# A helical minibinder against the UPF0237 protein LGDEJFIL_00896

Target, UPF0237 protein LGDEJFIL_00896: MAETSASRIVITVLGKNRPGIVAAVTRVLAEANVDIRDITQSIVDNIFTMTLLADMAASALDFTQLQESLSATGQEVGVTVQVQREDVFNFMYRL

Starting binder, 81 residues: STREKFERLLEEMAETREELAENPSKKGIKKAKKKGKKHFKEAVKLFEEAEDDEEFEQEIIEQYLYHLGLLLLAIADAKNQ

The site is mostly a face of β-strands, where the target's Val10, Leu14, Val44 and Ile47 lie among threonines and glutamines. A helical segment carrying Glu86 and Phe89 borders it. The starting binder lays its second and third helices across this surface. All structures and outcomes here are computed rather than measured, with binding judged by how a structure prediction model rates each variant's interface. Each design is compared with the baseline, the best design up to that point.

## Helix 3 over the strands

The first change, L72T, replaces a binder leucine that rests against the target's Thr51. According to the prediction, this variant binds far better than the starting design, and it becomes the baseline. Thr72 contacts the target's Val10 instead. A shorter, partly polar side chain may fit more easily between the helix and this threonine-rich face.

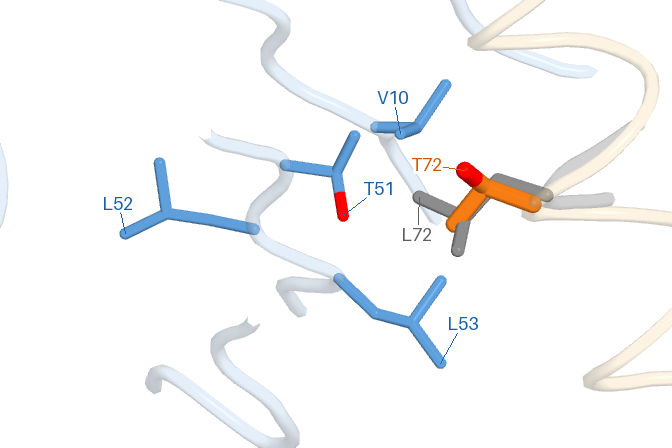
L72T, with the old side chain in gray, the new one in orange, and the target's Val10, Thr51, Leu52 and Leu53 in blue. Throughout, dashed lines are the polar contacts of just the one model drawn; only those that persist from model to model count as bonds in the text.

One turn away, the binder's Gly69 only grazes the target's Val10, Thr12 and Gln84. With G69P, predicted binding gets far worse, and glycine stays. Proline reaches the target's Val10, Thr12 and Phe89, but the binder's Gln58 and Ile61 lose hold of the target's Thr80. Proline lacks the amide hydrogen that a helix needs, so it probably distorts this one.

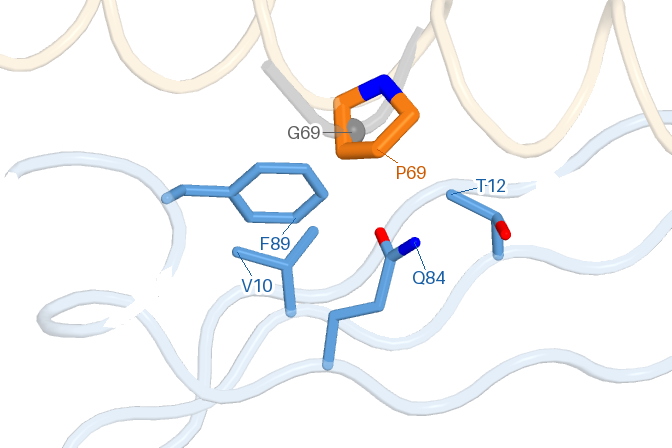
G69P beside the target's Val10, Thr12, Gln84 and Phe89.

L65Y/Y66Q alters two neighbours. The binder's Leu65 spreads across the target's Thr12, Val13, Leu14, Thr80 and Gln82, while the backbone of its Tyr66 hydrogen-bonds to the target's Gln82 and Gln84. The variant is expected to bind far worse and is set aside. The model finds no reliable placement for it. Tyrosine may be too bulky for the leucine's seat, although either change could be responsible.

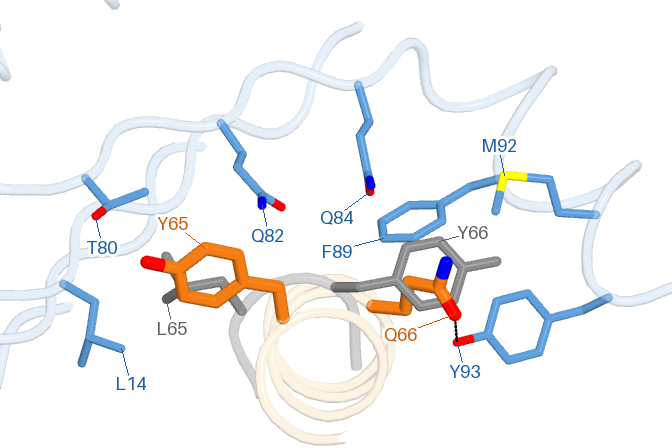
L65Y/Y66Q with target residues including Leu14, Thr80, Gln82 and Gln84.

## The surface around the target's Ile47 and Leu14

F40Y/V44A falls on helix 2. The binder's Phe40 covers the target's Ser42, Ile43, Val44, Ile47 and Thr49, and the binder's own Val44 meets the target's Val44 and Ile47. The pair amounts to a large downgrade in modelled binding and is dropped. Tyr40 hydrogen-bonds to the target backbone at Val44 and Ile47 but no longer packs against Ile43 or Ile47, and Ala44 scarcely reaches the target. The new bonds apparently cannot repay the nonpolar contact lost across the two positions.

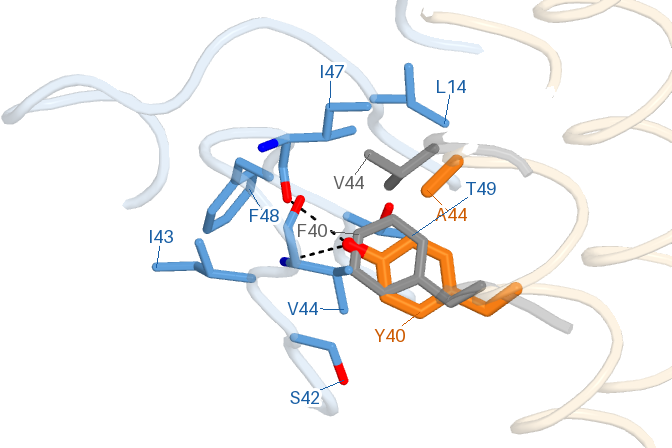
F40Y/V44A against the target's Ser42, Ile43, Val44, Ile47 and Thr49.

I61N replaces a helix 3 isoleucine lying on the target's Leu14 and Thr80. The prediction has this variant binding far worse than the baseline, so isoleucine remains. Asn61 touches both residues and hydrogen-bonds to Thr80, while the binder's Gln58 loses its own bond to that threonine. One hydrogen bond is thus traded for another, probably at the cost of burying an amide against leucine.

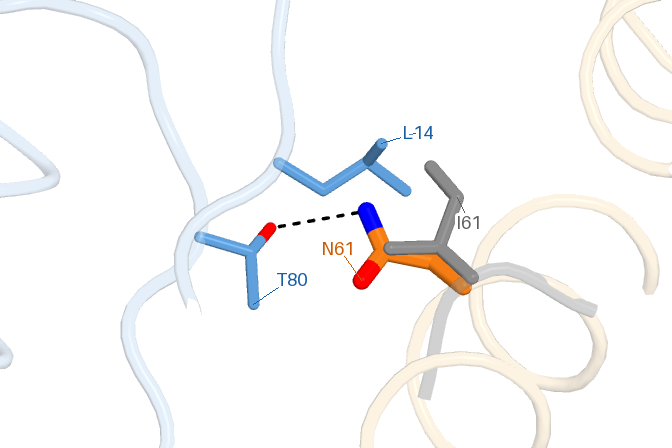
I61N next to the target's Leu14 and Thr80.

## The patch around the target's Val10

G69Y puts an aromatic ring where the binder's glycine lightly brushes the target's Val10, Thr12 and Gln84. Computed binding stays about where it was, and the baseline is unchanged. Tyr69 lies against Val10 and Gln84 and hydrogen-bonds to the backbone of the target's Arg85. The binder's Tyr66, however, loses its backbone hydrogen bonds to the target, so gains and losses may cancel.

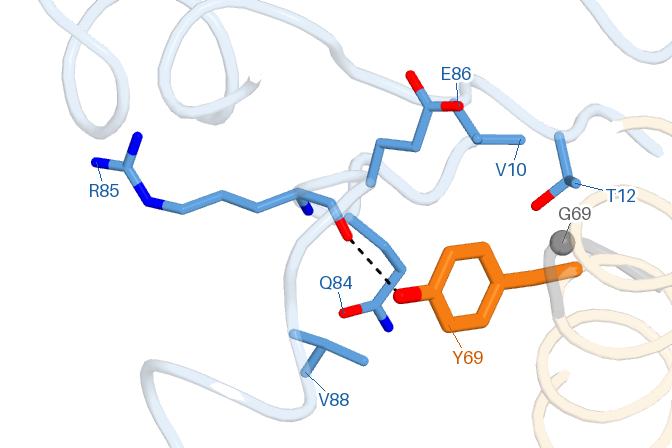
G69Y among the target's Val10, Thr12, Gln84 and Arg85.

G69L replaces the same lightly touching glycine with a branched aliphatic side chain. This variant is predicted to bind far worse and is not kept. Leu69 contacts the target's Val10, Thr12, Gln82 and Gln84, but the binder loses the bond from Tyr66 to Gln84 and the salt bridge from Asp77 to the target's Arg8. Size alone cannot explain this, since tyrosine is tolerated. Perhaps a forked side chain wedges the surfaces apart where a flat ring with a polar tip finds compensation.

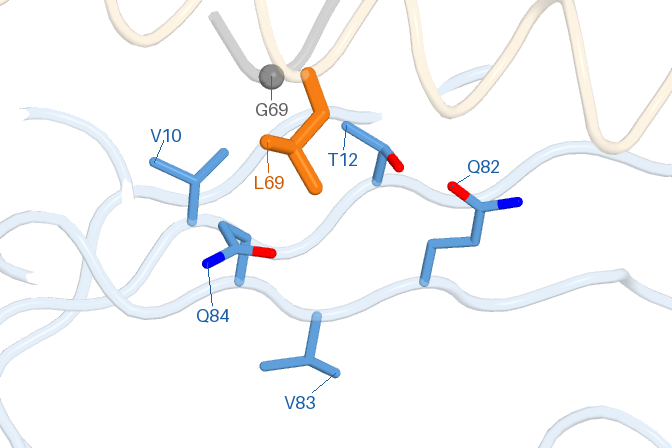
G69L facing the target's Val10, Thr12, Gln82 and Gln84.

T72I exchanges the binder's threonine on the target's Val10 for a larger, wholly nonpolar residue. The change is a predicted downgrade, and Thr72 is retained. Ile72 touches both Val10 and Thr51 of the target, so more contact is not necessarily a better fit. With leucine and isoleucine both behind threonine, the position seems to prefer smaller size, some polarity, or both.

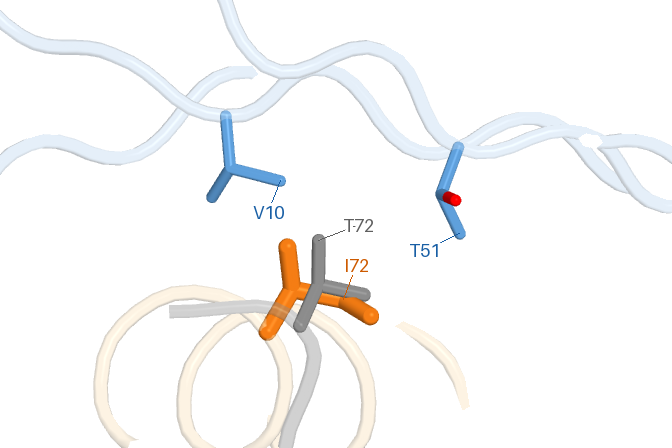
T72I with the target's Val10 and Thr51.

F40T/L73D changes the binder's phenylalanine over the target's Ser42, Ile43, Val44, Ile47 and Thr49, together with its leucine on the target's Val10. By the model's account, the variant binds far worse than the baseline, and it is discarded. No dependable bound arrangement emerges. Losing the ring and placing a charge beside valine are both plausible causes, which this design cannot separate.

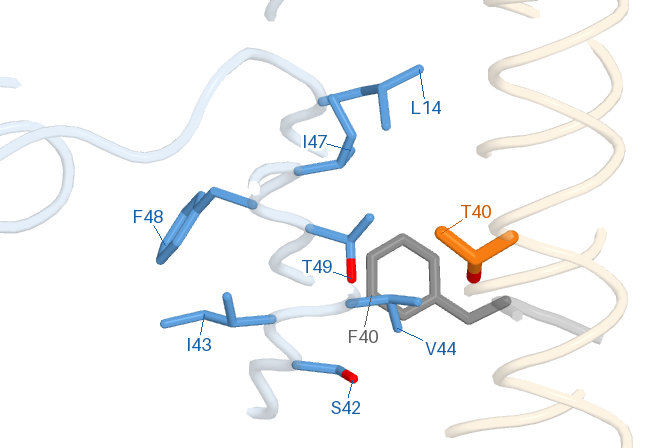
F40T with target residues including Ser42, Ile43, Val44, Ile47 and Thr49.

## Helices 1 and 2

E22K reverses the charge of a helix 1 glutamate that makes no lasting contact with the target. Predicted binding remains much the same, and the change is not adopted. Lys22 also stays clear of the target, which likely explains the indifference.

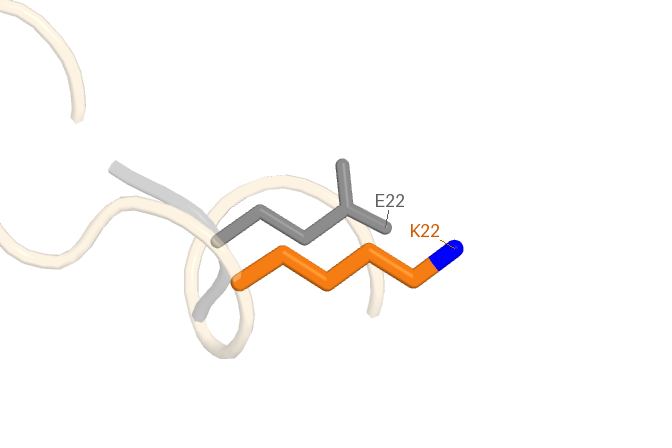
E22K, with no target residue near enough to be drawn.

A21I/A43L enlarges two binder alanines, in helices 1 and 2 respectively, neither in steady contact with the target. The variant is expected to bind better, and both changes enter the baseline. Leu43 reaches the target's Leu14, which the binder's Phe47 gives up, and the binder's Ala76 now meets the target's Leu53. Ile21 has no persistent target contact. Better coverage of Leu14 is a reasonable explanation, but Ile21 could also contribute through packing within the binder.

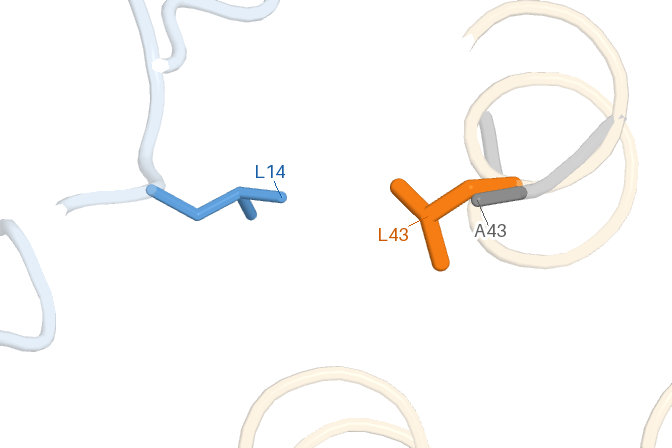
A43L beside the target's Leu14.

E48K concerns a binder glutamate close to the target's Asp45, a like charge. The change is neutral for modelled binding, so Glu48 stays. Lys48 does form a salt bridge with Asp45, but water may screen this loop residue enough that neither repulsion nor attraction counts for much.

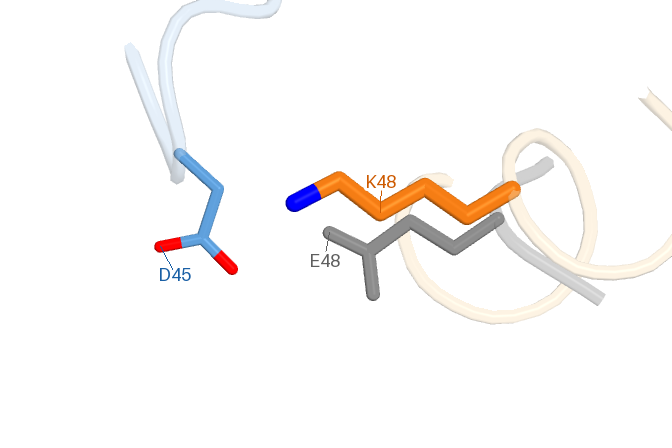
E48K near the target's Asp45.

## The flanks of the site

L70F/D77G alters the binder's Leu70, which just skims the target's Gln84, and its Asp77, which pairs with the target's Arg8. According to the prediction, the variant binds worse than the baseline, and neither change is kept. Phe70 reaches the target's Phe89 and Tyr93, but Gly77 has no stable partner and the binder's Tyr66 loses its backbone bonds to the target. The ring may shift the helix, or glycine may loosen it.

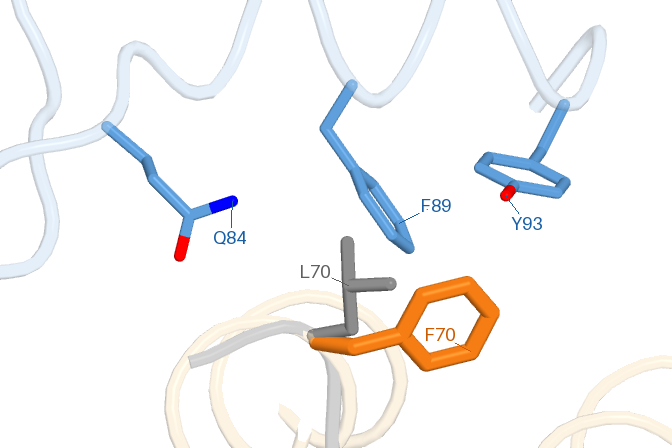
L70F with the target's Gln84, Phe89 and Tyr93.

On the other flank, K41A trims a binder lysine in marginal contact with the target's Val44. Computed binding holds about level, and the baseline keeps its lysine. Ala41 makes no steady contact, suggesting that the original one contributes little.

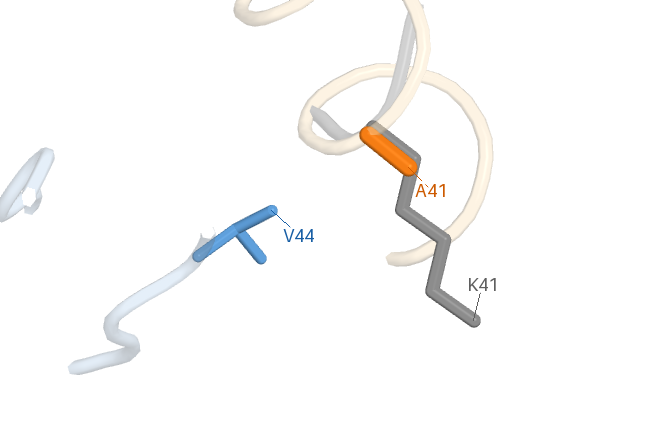
K41A near the target's Val44.

D77R reverses the charge of the binder aspartate that forms a salt bridge with the target's Arg8. This variant is predicted to bind better and becomes the baseline. Arg77 lies against the target's Phe89 and hydrogen-bonds to Asn90 and the backbone of Tyr93. Helix 1 joins in as well, with the binder's Arg17 bonding to Tyr93 and its Ile21 resting on Phe89 and Tyr93. The long arginine appears to engage the target's C-terminal segment in a way that outweighs the lost ion pair.

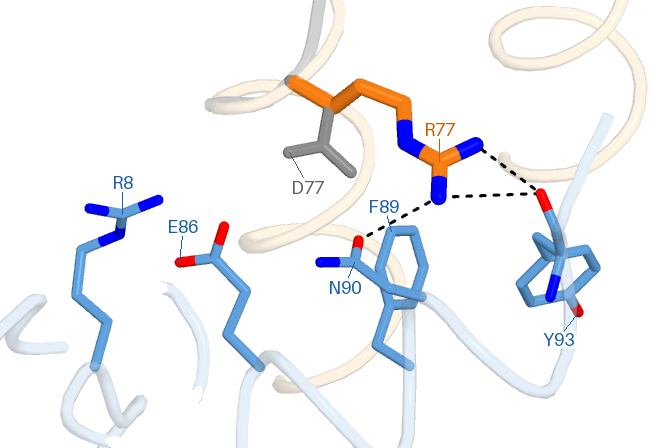
D77R among the target's Arg8, Glu86, Phe89, Asn90 and Tyr93.

L65I substitutes an isomer for the binder's leucine on the target's Thr12, Val13, Leu14, Thr80 and Gln82. It counts as a neutral change in predicted binding and is not carried forward. Ile65 still covers Leu14, Thr80 and Gln82, and its backbone hydrogen-bonds to Thr12. Either branching pattern seems to serve at this size.

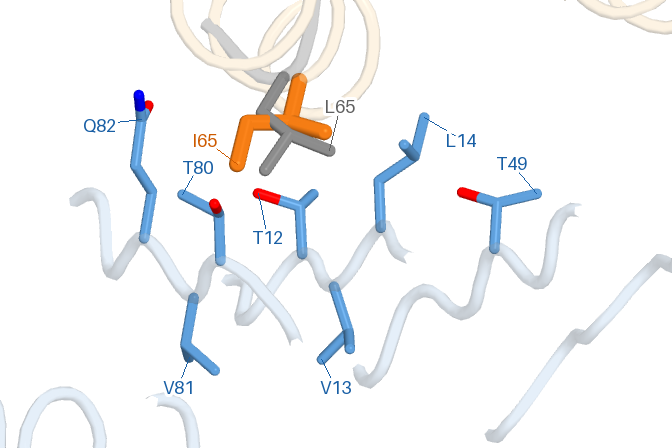
L65I over the target's Thr12, Val13, Leu14, Thr80 and Gln82.

L70H replaces a binder leucine that now rests on the target's Met92. The model has this variant binding worse than the baseline, so leucine stays. His70 hydrogen-bonds to the target's Gln84, but the Met92 contact disappears, as do those of the binder's Arg17 and Ile21. A polar ring here probably gives less support to the nonpolar cluster around the target's Phe89 and Tyr93.

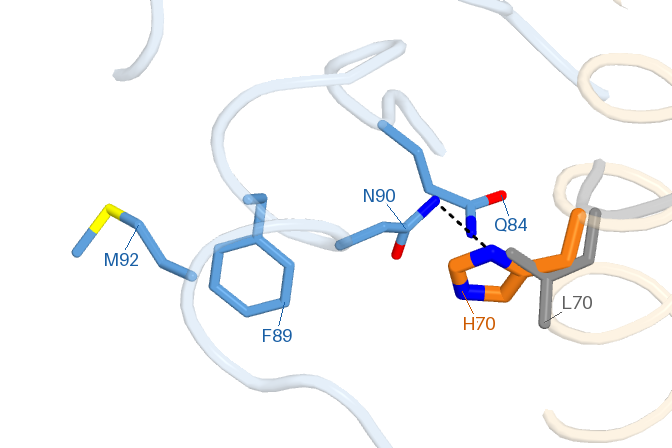
L70H with the target's Gln84, Phe89, Asn90 and Met92.

## The whole interface

The best design of the series carries A21I/A43L/L72T/D77R. It is predicted to bind far better than the starting binder, and its interface is modelled with confidence.

Final binder: STREKFERLLEEMAETREELIENPSKKGIKKAKKKGKKHFKELVKLFEEAEDDEEFEQEIIEQYLYHLGLLTLAIARAKNQ

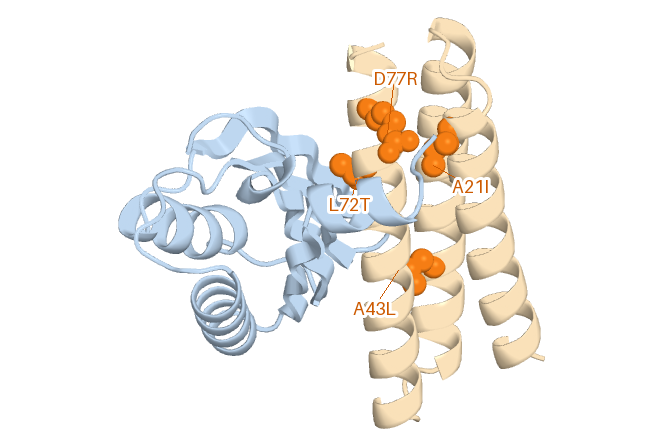
The final complex, with the target in pale blue, the binder in pale orange and the side chains that differ from the start as orange spheres.

The predictions favor a binder that covers the target's strands with mostly nonpolar side chains. On helix 2, this means Phe40 and Val44 over the region of the target's Ile47, with Leu43 reaching its Leu14, although the benefit of Leu43 is seen only together with Ile21. On helix 3, it means isoleucine at 61, leucine or isoleucine at 65, and the small threonine at 72. Glycine suits position 69, where tyrosine is also tolerated. Toward the target's Phe89, Asn90, Met92 and Tyr93, the favored arrangement is an arginine at 77, accompanied by the binder's Leu70, Leu73, Ile21 and Arg17.

The predictions disfavor proline or leucine at binder position 69, larger aliphatic residues at 72, asparagine at 61 and histidine at 70. They also disfavor L65Y/Y66Q, F40Y/V44A, F40T/L73D and L70F/D77G, each judged only as a pair. Altering the charge at 22, 41 or 48 makes little computed difference, and a new hydrogen bond appears to be a poor exchange for established nonpolar packing.